# A helical minibinder against a Bifidobacterium MerR-type protein

The target, an HTH merR-type domain-containing protein from Bifidobacterium, or possibly one domain of it: MSTTTTWHTIREASMFSGLPESTLRYYEQIGIIDAIARDPSSGHRMYSDADLESLSTISCLAATGMPLTDMREYLRNRFDGEDGARRQMELLDAQSLRLAAKMESLRIQQAYVSLKTLYWKAVSEGRDDDARRILNENQDIIDSVHSQSRRNGVGTTD

The starting design, a 66-residue minibinder: SRLEELMRMLEKAKENAEEVAKNPVYYRIVMRIASMAATEVNDEEKAEALLSILEKIVKEAEEARQ

Computed backbone of the complex, before any changes:
Amino acid sequence: MSTTTTWHTIREASMFSGLPESTLRYYEQIGIIDAIARDPSSGHRMYSDADLESLSTISCLAATGMPLTDMREYLRNRFDGEDGARRQMELLDAQSLRLAAKMESLRIQQAYVSLKTLYWKAVSEGRDDDARRILNENQDIIDSVHSQSRRNGVGTTD
Amino acid sequence: SRLEELMRMLEKAKENAEEVAKNPVYYRIVMRIASMAATEVNDEEKAEALLSILEKIVKEAEEARQ
């Protein structure tokens, strides 16, 4: 029998997990985390040690950019044996694909920044023909970044 | 500083490692705090919050050893 109940404030839970206090409240509201006990006298949330452990898992999943619906499913399946493990693998495989797509997007953005650095270096050295050639020969990178900007709602070119 | 106190409390947790490990939840929390401290937490507010959590666990482990 447990002889001790350790309770933590929302501030401590926030600092431990790295999630803002507002995010902790929101996750409780939408069912990603279980309802948190309340101090009967103050009404303040009382996070248990088990709650902190769950928040550690949630923080890691959120850091990968996992959608809220997938995180909720992950946490629901965590203790469901072999069937739960298969579901976890499916959720993580999906997240791996999302991360791979994000890595490719970032690689293209980095190539664009490098391209523009070379362009301005040429301009700074008075090599205008080289600067024009740099842009002309790398239009595919520029187009790729523009495509990303339109999907994100950012209507700018550099 | 709160970071110095946190590091001292982590040493106490190591001294009570066997008792801490009996509770897997406590063990995982202690390991997480140790990992965060190893990345050089410079925020006194964060160090204070982590110290508060860790103190409760260590106190329980010390009492259980008696």

The site comprises the target's N-terminal loop and a helical surface on which Met15, Phe16 and Leu52 lie among the charged Arg11, Glu12, Asp49 and Glu53. The binder meets it with its second and third helices. All structures and changes in binding described here come from computation, not experiment.

Each trial is compared with the parent sequence, the best design up to that point. Residues belong to the binder unless assigned to the target.

## The polar rim of the site

Trial 1, p.Val25Tyr + p.Lys46His + p.Glu48Ser, is predicted to be harmful. In the parent sequence, Val25 rests against target Asp49 and Glu53 and Lys46 against target Met15, while Glu48 has no lasting partner. The variant cannot be placed reliably on the target, so crowding by the larger tyrosine is only a possibility.

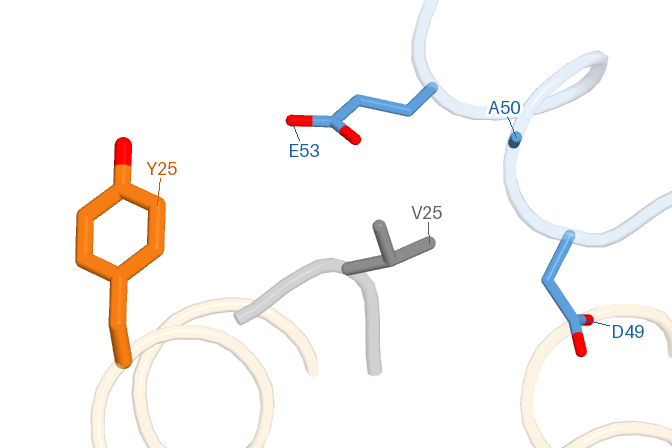
Mutation p.Val25Tyr overlaid on the parent pose near target Asp49, Ala50 and Glu53, with the old side chain gray, the new one orange and target residues blue. The close-ups each come from a single predicted structure, whose polar contacts are dashed; a bond that most other predictions lack is treated as absent in the text.

Trial 2, p.Glu45Asp + p.Ser52Gln + p.Lys56Phe, underperforms in silico and yields no dependable binding mode. In the parent, Glu45 forms a salt bridge with target Arg11, and target Glu12 receives a hydrogen bond from Ser52 and a salt bridge from Lys56. Aspartate has a shorter reach than glutamate, and phenylalanine has no charge, so this network may be disturbed at both ends.

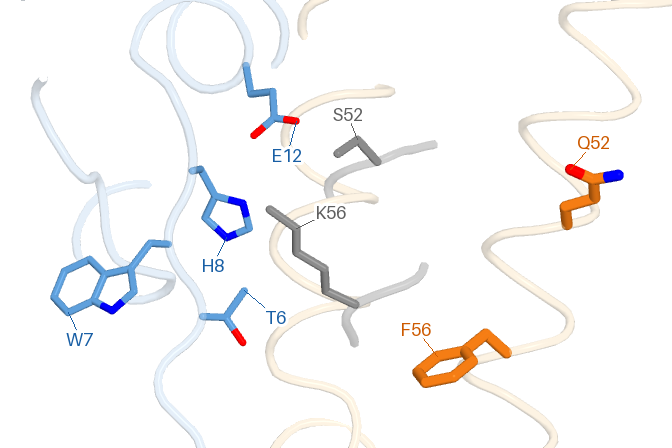
Mutations p.Ser52Gln and p.Lys56Phe on the parent pose, with target Thr6, Trp7, His8 and Glu12.

In trial 3, p.Glu48Asn + p.Ala49His + p.Ser52Asn is predicted to be harmful. Ala49 lies against target Glu12 and Met15, a helical turn from Ser52. Enlarging both small residues could hold the third helix away from the target, although the modelled placement is too uncertain to show this.

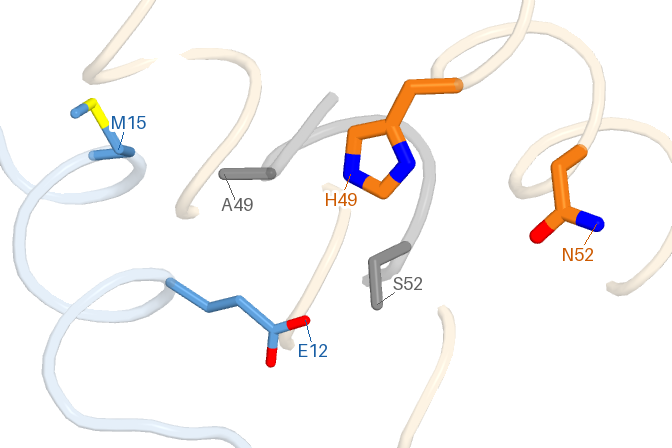
Mutations p.Ala49His and p.Ser52Asn on the parent pose, beside target Glu12 and Met15.

Trial 4 combines p.Val25Ala + p.Ile29Leu + p.Lys56Phe and underperforms in silico, with no clear docking position. The mutations shrink the side chain facing target Asp49 and Glu53 and reshape the one touching target Phe16 and Leu52. They also remove the Lys56 amine, which suits both the charge of target Glu12 and the backbone of target Trp7.

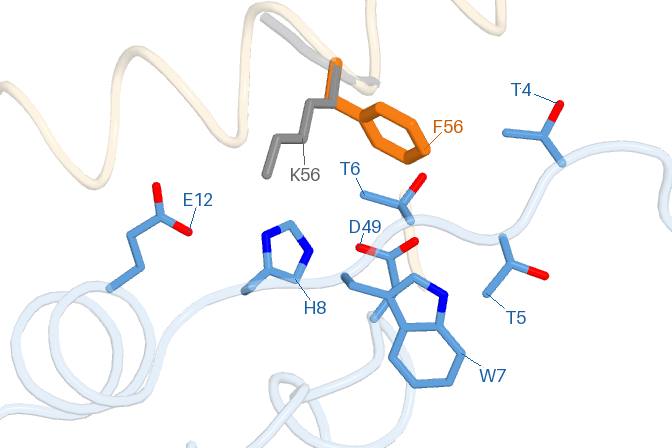
Mutation p.Lys56Phe on the parent pose, among target Thr6, Trp7, His8, Glu12 and Asp49.

## The second helix and target Phe16

The prediction for trial 5, p.Arg28Tyr + p.Arg32Gln + p.Ile33Lys, is that it is harmful. Arg28 normally pairs with target Glu53, while Arg32 and Ile33 cover target Phe16. The variant's orientation is unresolved, but giving up a salt bridge and bringing a charge into a nonpolar contact are both plausible costs.

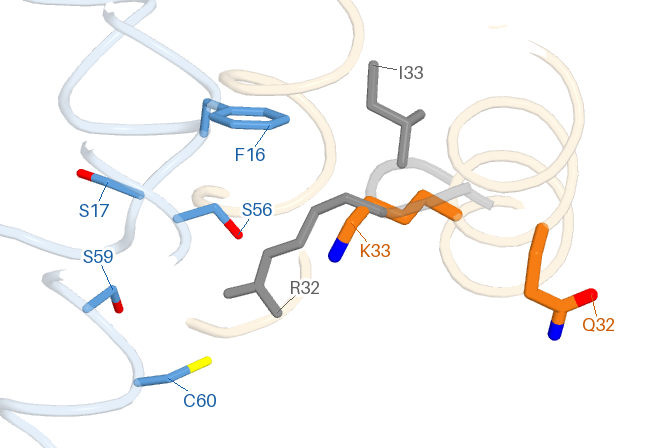
Mutations p.Arg32Gln and p.Ile33Lys on the parent pose, near target Phe16, Ser17 and Ser56.

Trial 6, p.Tyr26Glu + p.Ile29Met + p.Lys46Leu, underperforms in silico and has no trustworthy pose. Tyr26 sits against target Asp49, which could repel a glutamate. The flexible methionine may also fill the space beside target Phe16 and Leu52 less well than isoleucine, and the effect of leucine facing target Met15 cannot be separated out.

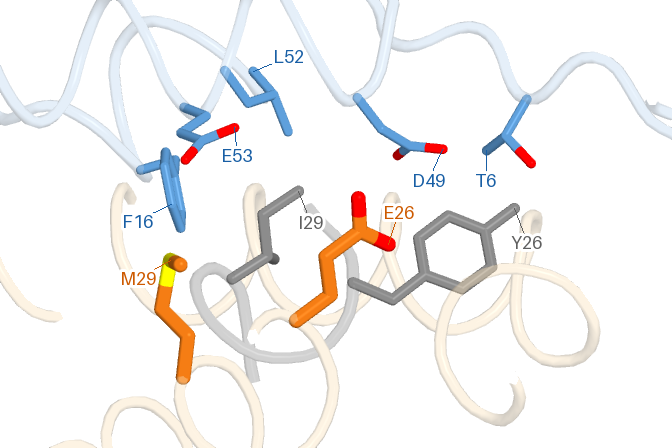
Mutations p.Ile29Met and p.Tyr26Glu on the parent pose, with target Phe16, Asp49, Leu52 and Glu53.

With p.Tyr26Ile + p.Ile29Phe + p.Met36Lys, trial 7 is predicted to be harmful. Ile29 and Met36 both contact target Phe16 in the parent; one becomes bulkier and the other charged. The isoleucine at 26 has no polar group to offer target Asp49. These remain chemical arguments, since the modelled binder finds no definite position.

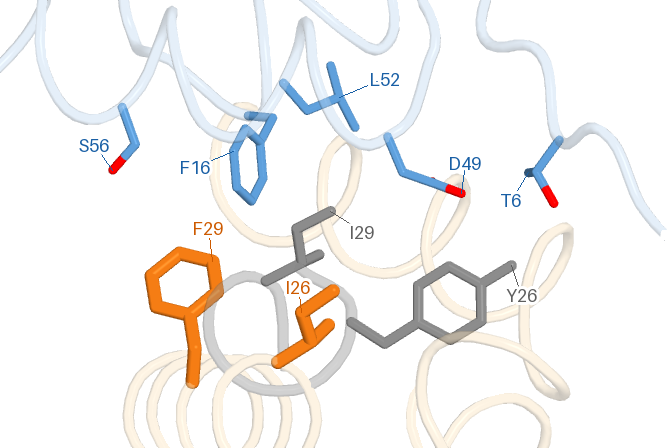
Mutations p.Ile29Phe and p.Tyr26Ile on the parent pose, near target Phe16, Asp49 and Leu52.

## The third helix, from the target's loop to Met15

Trial 8, p.Val20Ile + p.Glu60Lys + p.Ala64Lys, outperforms the parent in silico by a wide margin. Glu60 only grazes target Thr4 and Thr6, whereas Lys60 lies against target Thr4 and hydrogen-bonds to its backbone. Unlike glutamate, lysine can donate to a backbone carbonyl, and the added positive charge may suit the acidic site. Positions 20 and 64 make no persistent contact before or after, yet the gain cannot be assigned to Lys60 alone. All three mutations enter the parent sequence.

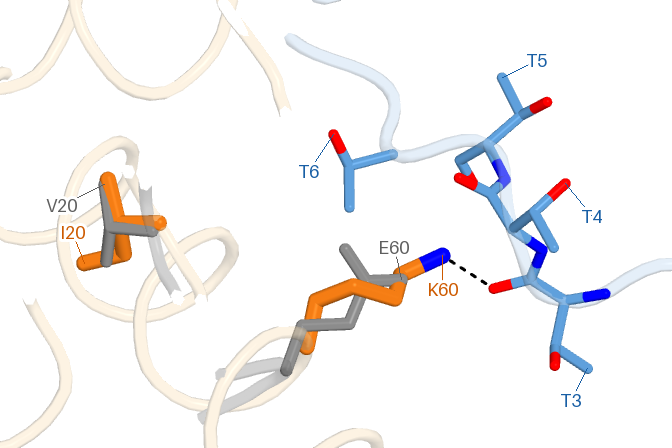
Mutations p.Glu60Lys and p.Val20Ile, with target Thr3 to Thr6.

In trial 9, p.Ile33Leu + p.Leu50Ile + p.Ser52Asp is predicted to be severely harmful, and no convincing complex emerges. Ile33 and Leu50 both touch target Phe16, and exchanging isomers alters their shapes there. Aspartate also puts a negative charge where Ser52 hydrogen-bonds to target Glu12, making repulsion a reasonable suspect.

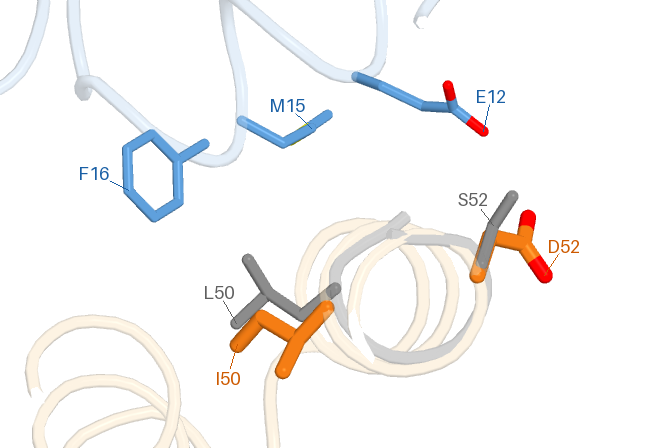
Mutations p.Leu50Ile and p.Ser52Asp on the parent pose, with target Glu12, Met15 and Phe16.

Trial 10, p.Tyr26Phe + p.Arg28Lys + p.Leu50Phe, underperforms in silico. Phe26 still rests on target Asp49, and Lys28 preserves the salt bridge with target Glu53. Phe50, however, contacts target Met15 instead of target Phe16, and Lys60 loses its hydrogen bond to target Thr4. The larger ring may shift the third helix.

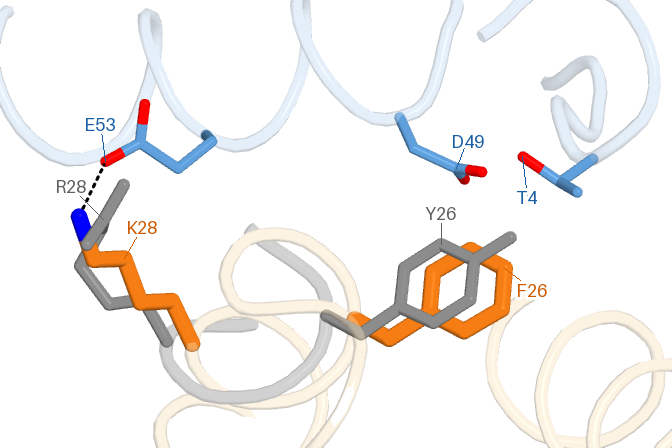
Mutations p.Arg28Lys and p.Tyr26Phe, near target Thr4, Asp49 and Glu53.

For trial 11, p.Tyr26Ile + p.Glu45Ile + p.Ala49Ile, the predicted harm is large. Ile26 hardly reaches target Asp49, and Ile45 merely brushes target Arg11, without the salt bridge or the contact with target Met15. Ile49 adds target Arg11 to the partners of the former alanine. Meanwhile Met36, Leu50 and Ile53 all leave target Phe16, with Leu50 moving to target Met15. Extra bulk at 49 may be levering the binder off the aromatic ring.

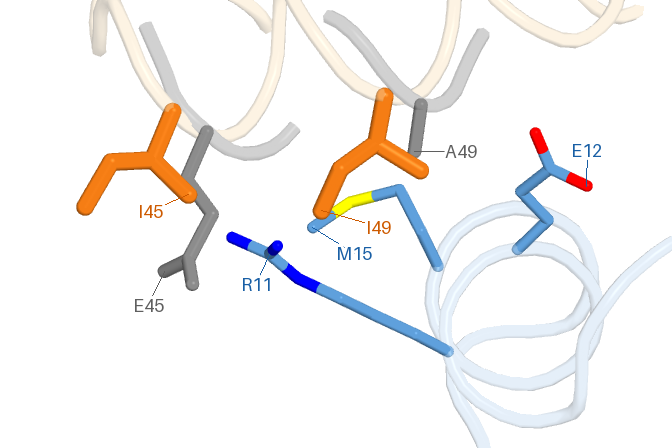
Mutations p.Ala49Ile and p.Glu45Ile, against target Arg11, Glu12 and Met15.

## Target Asp49, Glu53 and the neighbouring loop

Trial 12, p.Arg28Ile + p.Ile29Phe + p.Ile33Val, underperforms heavily in silico. Isoleucine cannot reproduce the salt bridge from Arg28 to target Glu53, and the pair of isoleucines on target Phe16 gives way to one larger and one smaller residue. With the pose undetermined, the relative costs are unknown.

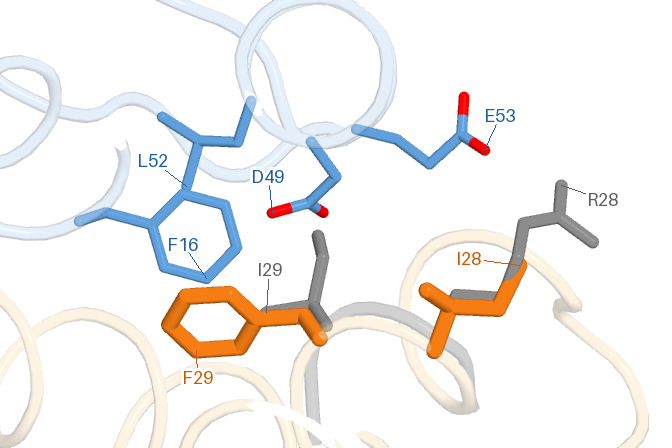
Mutations p.Ile29Phe and p.Arg28Ile on the parent pose, with target Phe16, Asp49, Leu52 and Glu53.

Trial 13, p.Tyr26Gln + p.Arg28Ser + p.Lys60Ala, is predicted to be very harmful and produces no reliable arrangement. It replaces the ring against target Asp49, the charge paired with target Glu53 and the amine bonded to target Thr4. Any of these could account for the result.

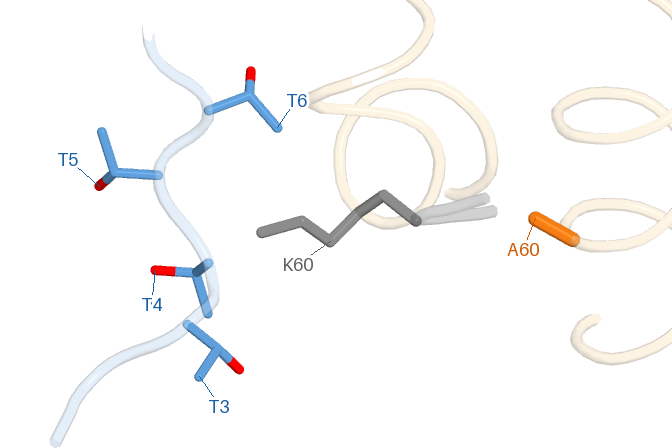
Mutation p.Lys60Ala on the parent pose, beside target Thr3 to Thr6.

In trial 14, p.Arg28Val + p.Met36Arg + p.Lys60Arg underperforms in silico. Val28 touches target Glu53 but forms no salt bridge. Arg36 trades methionine's contact with target Phe16 for a hydrogen bond to the backbone of target Met15, and Arg60 keeps the bond to target Thr4 while adding one to target Thr6. Arg32 gains bonds to the backbone of target Phe16 and Ser17, but Lys56 loses its hold on target His8 and Glu12. The new hydrogen bonds apparently do not repay the lost charge pairing and nonpolar contact.

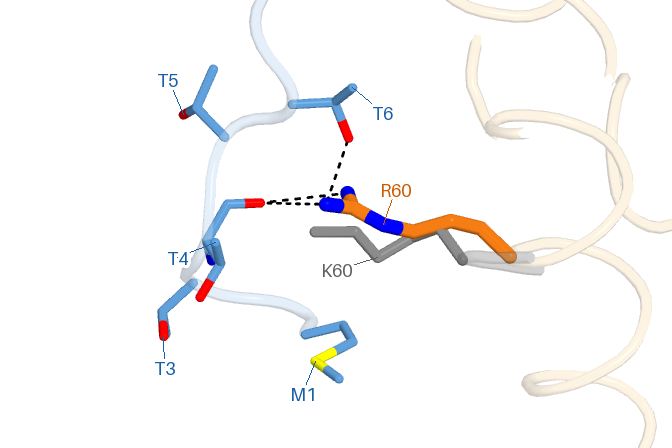
Mutation p.Lys60Arg, with target Met1 and Thr3 to Thr6.

Trial 15, p.Ile29Leu + p.Arg32Met + p.Ser52Lys, is predicted to be strongly harmful. Leu29 retains the partners of isoleucine, and Met32 stays on target Phe16 while also reaching target Ser56. Lys52 lies against target Glu12 without serine's hydrogen bond or a salt bridge, and Lys56 loses its bond to target His8. An opposite charge may be of little use without suitable geometry, though these modest changes do not fully explain so large a drop.

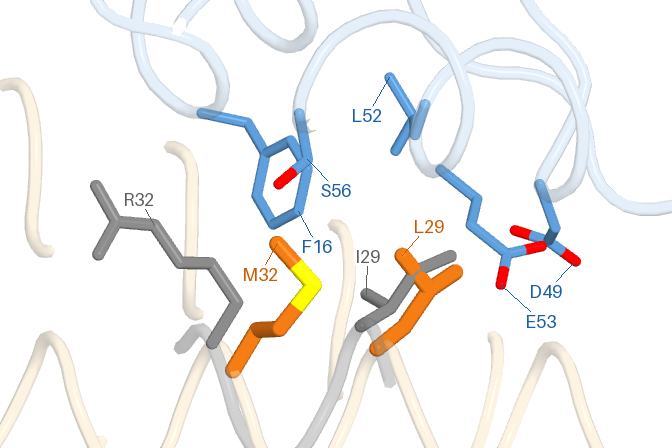
Mutations p.Ile29Leu and p.Arg32Met, among target Phe16, Asp49, Leu52, Glu53 and Ser56.

Trial 16, p.Arg28Ser + p.Ile57Lys + p.Lys60Ala, underperforms by a large margin in silico. As in trial 13, the side chains bonded to target Glu53 and Thr4 are shortened, and the placement becomes uncertain. A lysine at 57, where isoleucine only skims target Asp49, does not make up the difference.

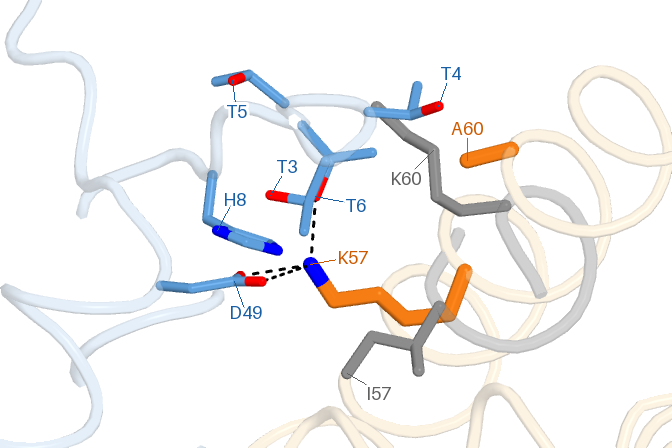
Mutations p.Lys60Ala and p.Ile57Lys, near target Thr3 to Thr6, His8 and Asp49.

Trial 17, p.Leu3Ile + p.Tyr26Gln + p.Lys60Ala, is predicted to be helpful, and the variant becomes the parent sequence. Where tyrosine simply rested on target Asp49, Gln26 also hydrogen-bonds to it and to the backbone of target Thr4, as an amide is well equipped to do. Asn23 gains a bond to that backbone too, so the loop remains engaged although Ala60 no longer reaches it. Lys56 lies less closely against target His8, and position 3 stays out of contact.

Trial 13 shares the mutations at 26 and 60 but has Ser28 and Leu3. Because position 3 is off the interface, the contrast suggests that losing Arg28 is the main cost in that trial.

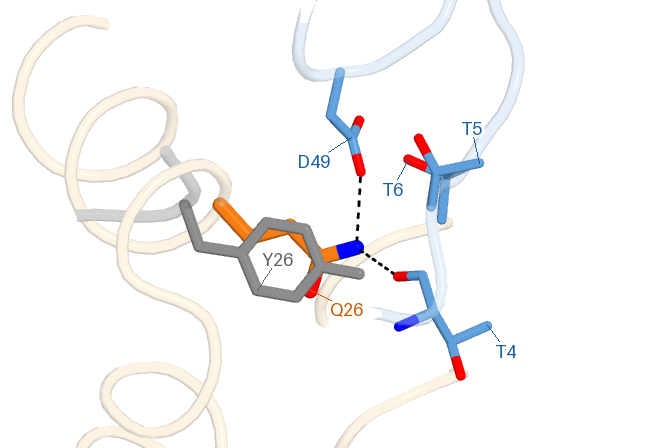
Mutation p.Tyr26Gln, with target Thr4, Thr5, Thr6 and Asp49.

## Around target Phe16 and Leu52

Trial 18, p.Asn23Tyr + p.Ile33Val + p.Ile53Ser, is predicted to be highly harmful and leaves the binding mode unresolved. Ile53 spans target His8, Glu12, Phe16 and Leu52, a surface that the small, polar serine is unlikely to fill. Valine also offers target Phe16 less cover than Ile33, and tyrosine replaces the asparagine bonded to target Thr4.

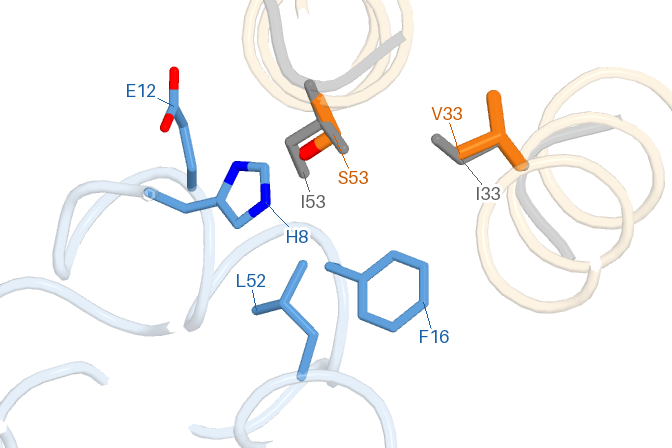
Mutations p.Ile53Ser and p.Ile33Val on the parent pose, with target His8, Glu12, Phe16 and Leu52.

## What the predictions favor

The best design overall is that of trial 17: SRIEELMRMLEKAKENAEEIAKNPVQYRIVMRIASMAATEVNDEEKAEALLSILEKIVKAAEEKRQ

It differs from the start by p.Leu3Ile + p.Val20Ile + p.Tyr26Gln + p.Glu60Ala + p.Ala64Lys and is predicted to bind far better, with a confidently modelled interface. In this complex Lys64 also hydrogen-bonds to target Thr4, and the backbone of Lys22 to target Ser2.

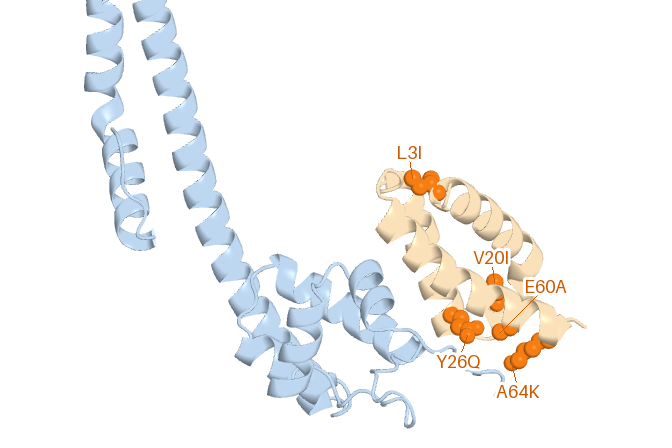
The whole final complex, with the target pale blue, the binder pale orange and side chains that differ from the start as orange spheres.

Because mutations always come in groups, preferences at single positions are inferences. The predictions favor a closely fitted nonpolar core around target Phe16, built from Ile29, Ile33, Met36, Leu50 and Ile53 and flanked by Arg32. Val25 and Lys46 cover the edges of the site, and small residues are preferred on the third helix at Ala49 and Ser52, the latter hydrogen-bonding to target Glu12.

Around this core, they favor complementary charges: Arg28 for target Glu53, Glu45 for target Arg11 and Lys56 for target Glu12. The target's N-terminal loop appears to want hydrogen-bond donors, supplied either by Lys60 or by Asn23, Gln26 and Lys64, with Gln26 also engaging target Asp49.

The changes to avoid, according to the predictions, are added bulk at 49 or 52, acidic residues facing target Glu12 or Asp49, and charged, smaller or reshaped side chains in the nonpolar core. Giving up an established salt bridge is also disfavored, even when new hydrogen bonds appear elsewhere.